Building a minibinder against a TrfB-related DNA-binding protein from Burkholderia

The target, a TrfB-related DNA-binding protein from Burkholderia, poses a mixed chemical problem. Its binding site sets greasy side chains, among them a tryptophan and a phenylalanine, beside many positively charged arginines and lysines and a few acids. A binder has to cover the greasy part without leaving the charges poorly matched. The structures and the binding outcomes below all come from computational prediction; none has been measured.

Target sequence: MTIREINGEATITDAEFKAATERQKTKLGPTSIAAAYSVVVNGERPADVARAMGVSRQLVHRAAKQVRALHLEDKAYPPDWVEARVVAPADMLDRFRDQVERMRRKAMKLIGSE

Starting minibinder: SVNWKKLAAKFGPVEMLALIFNEVYGNGDSREKQIRKLKEILAELKEALKEDGGKSNKLKLLIDAAEEMIEELEAQ

Modelled complex:
Amino acid sequence: MTIREINGEATITDAEFKAATERQKTKLGPTSIAAAYSVVVNGERPADVARAMGVSRQLVHRAAKQVRALHLEDKAYPPDWVEARVVAPADMLDRFRDQVERMRRKAMKLIGSE
Amino acid sequence: SVNWKKLAAKFGPVEMLALIFNEVYGNGDSREKQIRKLKEILAELKEALKEDGGKSNKLKLLIDAAEEMIEELEAQ
């Protein structure tokens, strides 16, 4: 019995997106914000978003990654981590969650001591 | 057999922790075998950290996690 990821990277809410992007208004232009929203909130594929907006897939990937990093920082997680939905046996999930929390605390201390 | 150094190069720290959890806890192994597996994983992670010059925060976090898991299993 194993820990299994469901549905790839998680989407975030509209409210979470707005909170995350408030800090980056001066660095993210309107095109990047719209591209990130389509991926991160609506769950659209970067290739489809790039085609619809007439921009490179690279621009869409970078914009989404920036917003996900800001969102994770809002939750006191390292910006390069990934939020995912998982399925596992309950006792294994409890142990895993506890170990992830310990790892988060240590990782955030390392980032803070730069 | 699993090459933990190669996996650590490909995956982030939480994904690596999930892979370690699956290998250690997901096979119905005895507690003694779980500890043995963790010590083998720990040895590979420490070797990878040494090859990296001791700089990788990811490897440091994973080594700490494996050591904590061993301590928890030994306390049972």
């Amino acid at each position: 019995m194993t820990i299994r990821e469901i549905n790839g990277e998680a989407t975030i809410t509209d409210a979470e997106f707005k909170a995350a992007t408030e800090r980056q208004k001066t660095k993210l232009g309107p095109t990047s914000i719209a591209a990130a929203y389509s991926v991160v909130v609506n769950g659209e594929r970067p290739a489809d978003v790039a085609r619809a907006m007439g921009v490179s897939r690279q621009l869409v990937h970078r914009a989404a990654k920036q917003v996900r990093a800001l969102h994770l920082e809002d939750k006191a997680y390292p910006p390069d981590w990934v939020e995912a939905r998982v399925v596992a046996p309950a006792d294994m999930l409890d142990r895993f969650r506890d170990q992830v929390e310990r790892m988060r605390r240590k990782a955030m201390k390392l980032i803070g001591s730069e | 057999s699993v090459n933990w150094k190669k996996l650590a190069a490909k995956f982030g720290p939480v994904e690596m922790l999930a892979l370690i959890f699956n290998e250690v806890y997901g096979n119905g192994d005895s507690r003694e075998k779980q500890i043995r597996k963790l010590k083998e994983i720990l040895a590979e992670l420490k070797e990878a950290l040494k090859e990296d010059g001791g700089k990788s925060n990811k490897l440091k976090l994973l080594i700490d996690a494996a050591e904590e898991m061993i301590e928890e299993l030994e306390a049972q």

In the starting model, the binder's helix 1 lays Leu17 and Phe21 against target Phe96 and Gln99, while Asn22 hydrogen-bonds to the backbone of target Ile3. On helix 3, Asp64 and Glu68 form salt bridges with target Lys106. Each variant below is compared with the reference, meaning the best design so far, which at first is this one.

1. Ala18 sits on helix 1, against target Phe96. What does a larger greasy side chain do there, in the substitution A18L? Prediction: binding is unchanged, and the starting design stays the reference. Leu18 keeps Phe96 and adds target Ile3, while binder Tyr25 picks up target Met92. The contacts don't explain why this extra coverage brings no gain.

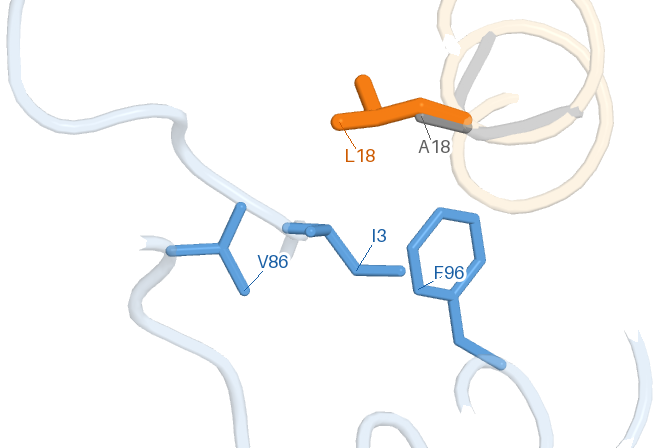
A18L with target Ile3, Val86 and Phe96; the old side chain is gray, the new one orange and the target's residues blue. These views use one predicted model apiece and draw its polar contacts as dashes; the text goes by what most predictions agree on, which may be fewer bonds.

2. Phe11 lies on the binder's strand 1. What follows from trading its ring for a branched aliphatic chain, F11I? Prediction: binding is unchanged, so the reference stays as it was. Neither Phe11 nor Ile11 holds a steady contact with the target, which probably explains the indifference.

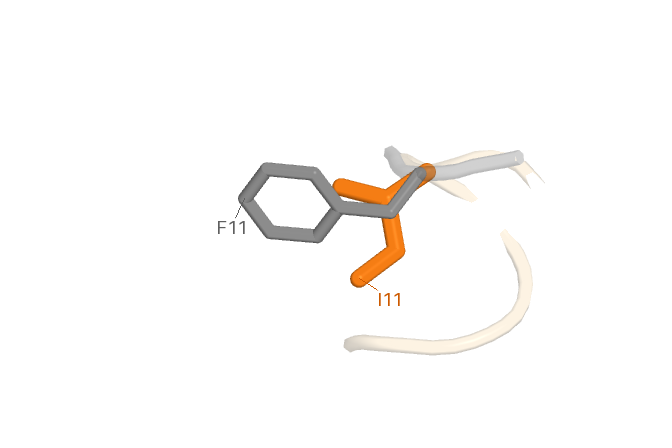
F11I, with no target residue close enough to be drawn.

3. Three substitutions arrive together near the start of the binder: L7Y and G12I on strand 1, and V14P in the loop after it. How do they fare? Prediction: binding is improved, and this variant becomes the reference. Gly12 touched nothing, whereas Ile12 packs against target Trp81 and Val82. Pro14 keeps Val14's contact with Trp81, neighboring Pro13 loses its own, and residue 7 stays clear of the target throughout. Greasy Ile12 on a greasy surface is a plausible contributor, but nothing here isolates it.

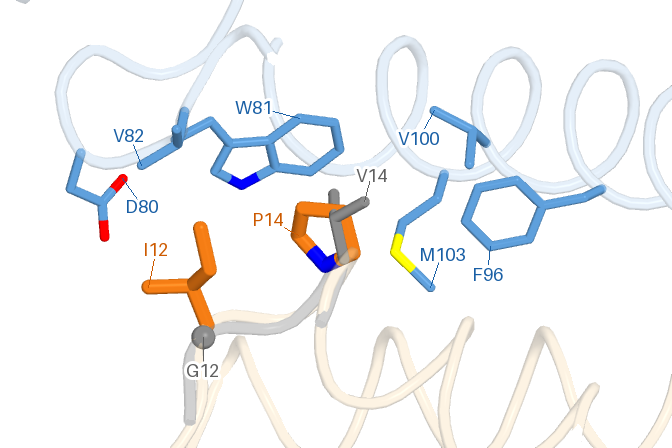
G12I and V14P with target Asp80, Trp81, Val82, Phe96, Val100 and Met103.

4. What if strand 1 takes I12S while helix 1 takes L17V and N22F? Prediction: binding is reduced, and the reference is kept. Ser12 only grazes target Asp80 and Val82, losing Ile12's packing on Trp81. Val17 keeps all of Leu17's partners: Phe96, Gln99, Val100 and Met103. Phe22 gives up Asn22's hydrogen bond to the Ile3 backbone and packs instead on target Met1, Ile6, Val86, Ala88 and Met92. Small, polar serine probably covers this greasy patch poorly, though the three changes can't be separated.

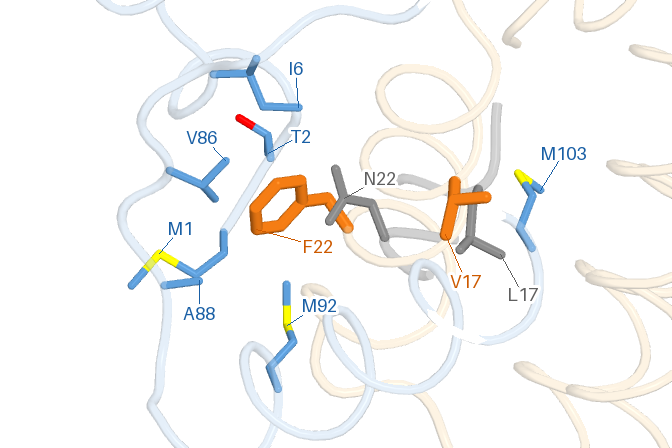
L17V and N22F with target Met1, Thr2, Ile6, Val86, Ala88, Met92 and Met103.

5. Can strand 1 use a reversed charge and an aromatic ring, K6E with P13F? Prediction: binding is improved, and the pair is carried forward as the new reference. The binder shifts its position on the target. Lys6 had no steady contact; Glu6 forms a salt bridge with target Arg4 and packs on Val87 and Ala88. Pro13 barely met the target; Phe13 packs on Val82, Ala84, Val86, Phe96 and Val100, and its backbone bonds to that of Val82. Binder Tyr7 and Ala9 gain backbone hydrogen bonds to target Ala88 and Val86. Opposite charges and greasy packing both suit the new contacts, but credit can't be divided between the two substitutions.

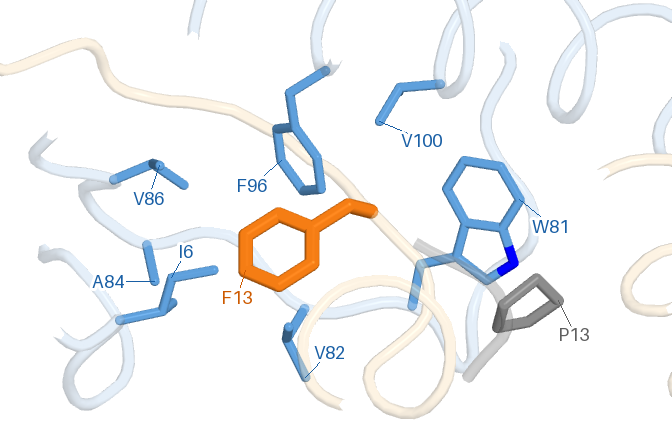
P13F with target Ile6, Trp81, Val82, Ala84, Val86, Phe96 and Val100, the old binder laid onto the new pose.

6. Now the helices: F21L on helix 1, with A65V and E72Y on helix 3. Does the interface accept them? Prediction: binding is strongly reduced, and the reference stands. The model no longer settles on a placement for the binder, so there are no new contacts worth reading. In the reference, Phe21 packs on target Arg95, Phe96 and Gln99, Ala65 packs on Gln99 and Met103, and Glu72 has no steady contact. Which substitution does the harm is unknown.

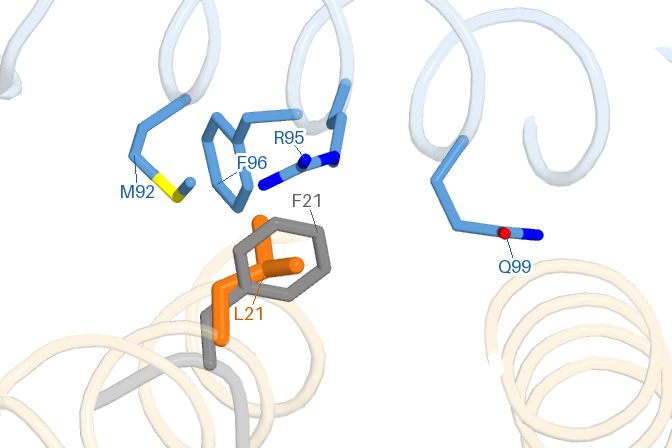
F21L with target Met92, Arg95, Phe96 and Gln99, the variant laid onto the earlier design's pose.

7. F11I returns, but strand 1 now lies against the target. What does the same substitution do in this setting? Prediction: binding is improved, and Ile11 joins the reference. Phe11 packed on target Val86, Leu93, Phe96 and Arg97; Ile11 keeps only Val86 and Phe96. The backbone hydrogen bond to Ala84 survives. With less contact rather than more, the gain isn't explained by what the model shows.

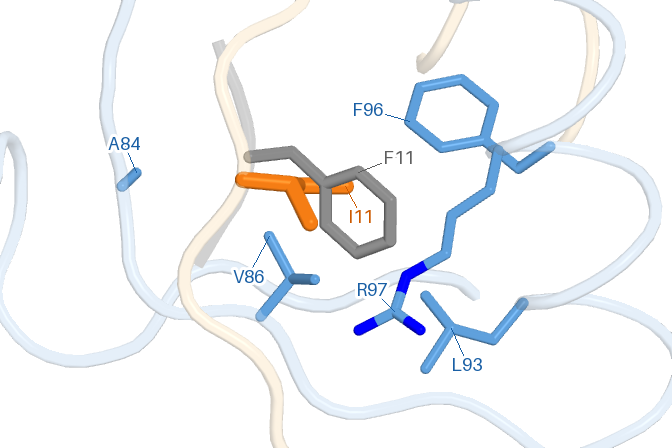
F11I with target Ala84, Val86, Leu93, Phe96 and Arg97.

8. How much does strand 1 need the large side chain of Tyr7? The test is Y7S. Prediction: binding is unchanged, and the reference keeps its tyrosine. Ser7 retains both the backbone hydrogen bond to target Ala88 and the packing on Ala90. Nearby, Ile11 gains Arg97 and Glu6 loses Pro89. The aromatic ring seems dispensable here, presumably because the backbone makes the main contact.

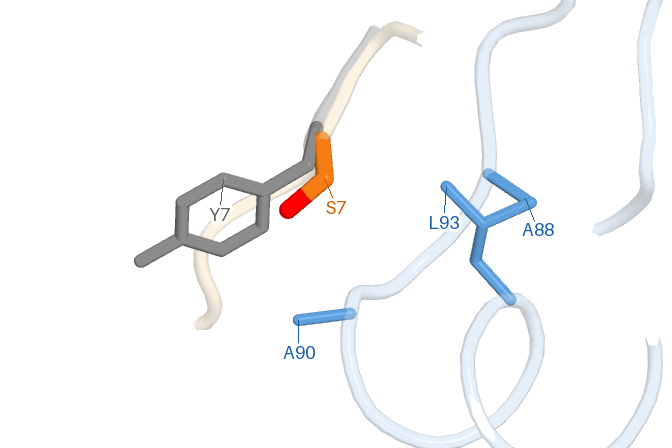
Y7S with target Ala88, Ala90 and Leu93.

9. Next come K10S and I12S on strand 1, plus N57D on helix 3. What is the combined effect? Prediction: binding is strongly reduced, and the variant is dropped. Lys10 had a salt bridge with target Glu83 and packed on target Ala10; Ser10 has no steady contact. Ile12 packed on Leu72, Lys75, Tyr77, Trp81 and Glu83, while Ser12 grazes Asp80, Trp81 and Val82. Asp57 loses Asn57's contact with Leu110. The binder shifts, and Glu6 loses its salt bridge with Arg4. Uncharged serine can't replace lysine's attraction to Glu83, a likely part of the loss, but not an isolated one.

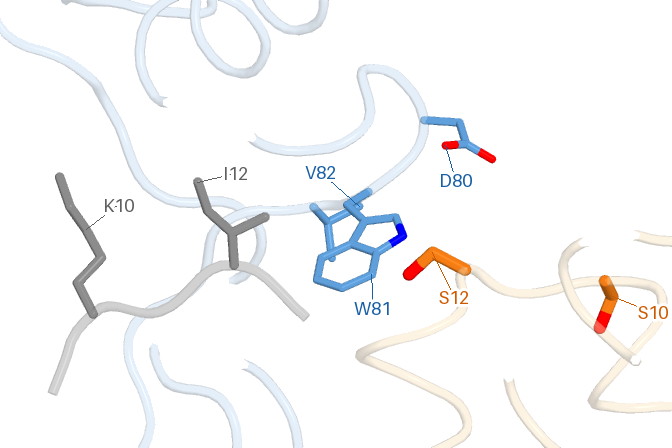
K10S and I12S with target Asp80, Trp81 and Val82, the old binder laid onto the new pose.

10. What if two neighboring strand 1 side chains both shrink, through I12S and F13V? Prediction: binding is strongly reduced, leaving the reference in place. Ser12 keeps only target Trp81. Val13 packs on Trp81 and Met103, giving up Phe13's backbone bond to Val82 and its packing on Glu5, Val82, Ala84, Val86, Phe96 and Val100. The binder shifts again, and Glu6 loses Arg4. Lost greasy bulk is a reasonable suspect, shared between the two positions.

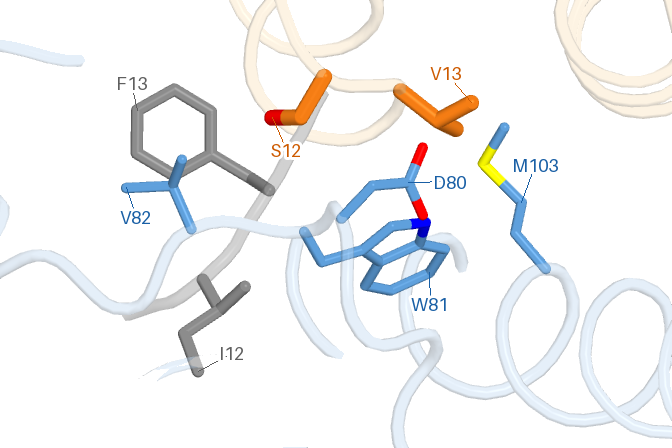
I12S and F13V with target Asp80, Trp81, Val82 and Met103, the old binder laid onto the new pose.

11. Can close relatives stand in, with I12L on strand 1 and E68D and E72Q on helix 3? Prediction: binding is strongly reduced, and the reference remains. Leu12 makes only passing contact with target Trp81, Val82, Glu83 and Val100. Asp68 keeps its hydrogen bond to Gln99 and its salt bridge with Lys106 but loses the one with Arg102. Gln72 merely grazes Gln99 and Arg102. Leucine is as greasy as isoleucine, so if position 12 is to blame, shape probably matters as well as greasiness.

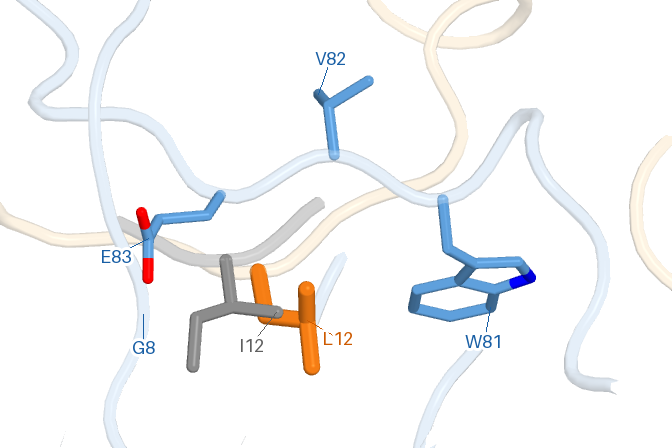
I12L with target Gly8, Trp81, Val82 and Glu83, the old binder laid onto the new pose.

12. Ala9 on strand 1 meets the target through its backbone. Does a bigger side chain help, as in A9I? Prediction: binding is unchanged, and Ala9 stays in the reference. Ile9 keeps the backbone hydrogen bond to target Val86 and adds packing on Leu93 and Arg97. Binder Lys10 also reaches Arg85, and Ile11 reaches Arg97. Why these additions count for nothing isn't clear from the contacts.

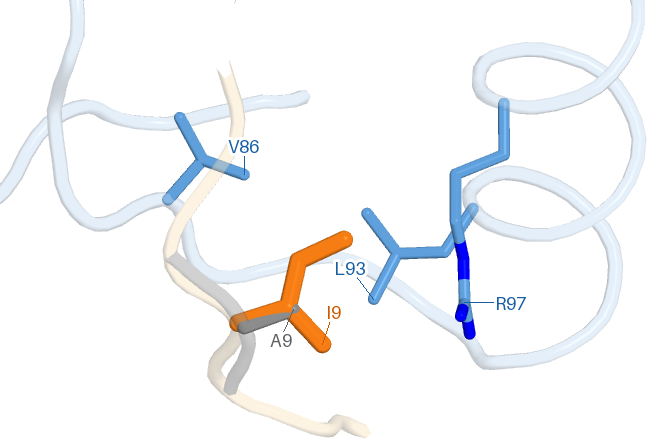
A9I with target Val86, Leu93 and Arg97.

13. Leu17 is a central greasy residue on helix 1. What does a polar ring do in its place, L17H? Prediction: binding is strongly reduced, and leucine is retained. His17 still packs on target Phe96, Gln99 and Val100 and gains a hydrogen bond to Gln99, but it loses Met103. Since this substitution stands alone, the loss belongs to it. The likely reason is that histidine is too polar for this greasy pocket, and one hydrogen bond doesn't compensate.

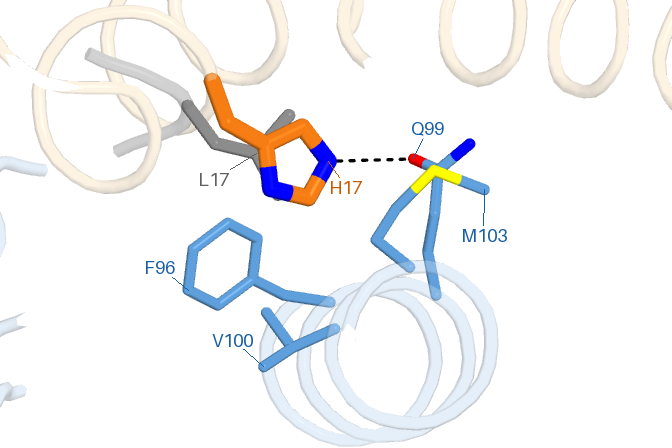
L17H with target Phe96, Gln99, Val100 and Met103.

14. Consider a charge added on strand 1 and one removed from helix 1: Y7R with E15L. Where does that lead? Prediction: binding is strongly reduced, so the reference is unchanged. Arg7 loses the backbone hydrogen bond to target Ala88 and the packing on Ala90, and only grazes Val86. Leu15 still packs on Val82 and no longer sets a negative charge near target Glu5. Glu6 also loses its salt bridge with Arg4. Position 7 accepted serine, so the missing tyrosine ring is probably not the trouble; the lost backbone contact is a likelier one.

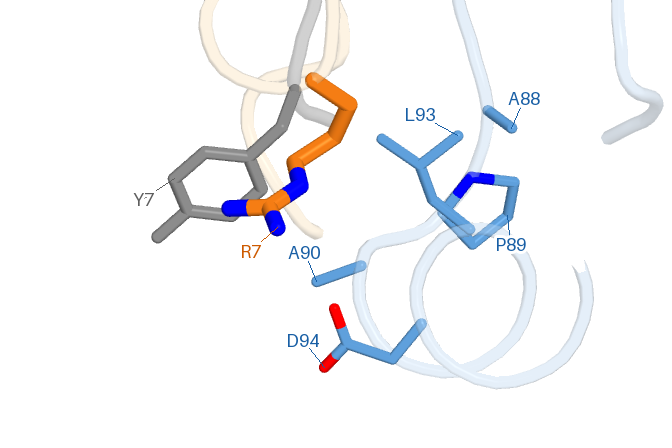
Y7R with target Ala88, Pro89, Ala90, Leu93 and Asp94.

15. Suppose strand 1 takes A8E and K10S, and helix 1 takes N22I. Does a new acid make up for the other changes? Prediction: binding is reduced, and the reference holds. Glu8 does form a salt bridge with target Arg85. Ser10, however, has only a hydrogen bond to Glu83 where Lys10 had a salt bridge, and Ile22 keeps Ile3 but loses Thr2 and the hydrogen bond to the Ile3 backbone. Isoleucine's side chain can't form that bond, which may contribute, though the three effects are entangled.

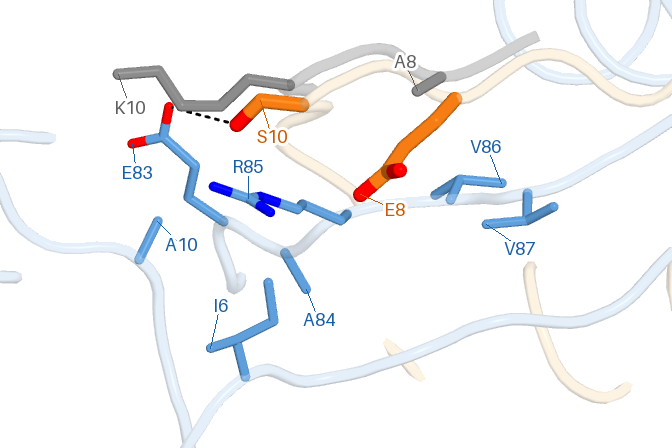
A8E and K10S with target Ile6, Ala10, Glu83, Ala84, Arg85, Val86 and Val87.

16. What if Phe13 on strand 1 gains a hydroxyl and Asn22 on helix 1 is cut back, F13Y with N22A? Prediction: binding is strongly reduced, and the reference is kept. The model finds no dependable placement for this variant, so its contacts can't be interpreted. At stake were Phe13's packing around target Val82, Phe96 and Val100 and Asn22's hydrogen bond to the Ile3 backbone. The two substitutions can't be told apart.

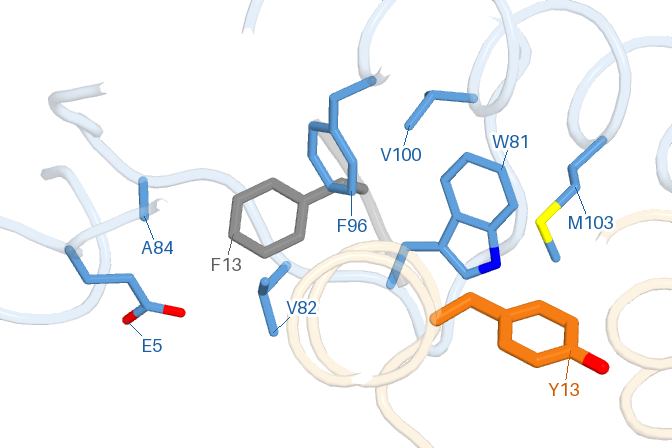
F13Y with target Glu5, Trp81, Val82, Ala84, Phe96, Val100 and Met103, the variant laid onto the earlier design's pose.

The best design is therefore the reference set by the second F11I variant. It carries K6E, L7Y, F11I, G12I, P13F and V14P, and its predicted binding is strongly improved over the start.

Final sequence: SVNWKEYAAKIIFPEMLALIFNEVYGNGDSREKQIRKLKEILAELKEALKEDGGKSNKLKLLIDAAEEMIEELEAQ

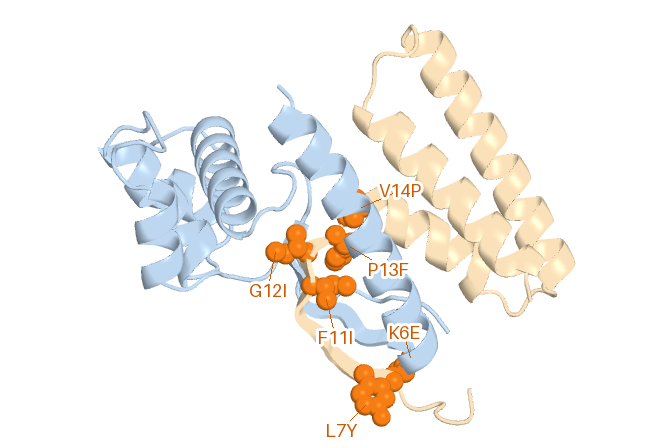
The whole final complex, with the target pale blue, the binder pale orange and the side chains that differ from the start shown as orange spheres.

What does this target want from a binder? The predictions favor a strand laid along target residues 82 to 88, held by backbone hydrogen bonds from positions 7, 9, 11 and 13. Side chains matter unevenly along it. Position 11 prefers isoleucine to phenylalanine once the strand is in place, the clearest single gain. Positions 7 and 9 tolerate a change of size, but arginine at 7 appears only in a losing pair.

Position 12 favors isoleucine against the patch around Trp81, and position 13 favors phenylalanine near Val82, Phe96 and Val100. Every replacement tried at either site in the reference of its time lost predicted binding, but always alongside other changes, so these remain strong suspicions. Glutamate at 6, facing Arg4, and lysine at 10, facing Glu83, match charge with charge, with the same caution.

On helix 1, position 17 needs a greasy side chain; histidine there is costly on its own. Asparagine at 22 looks worth keeping, since phenylalanine, isoleucine and alanine all came in losing combinations. On helix 3, acids at 64 and 68 suit Lys106, and Glu68 also reaches Arg102. What the predictions advise against is polar residues in the greasy patches, the loss of matched charges, and the assumption that more contact always means better binding.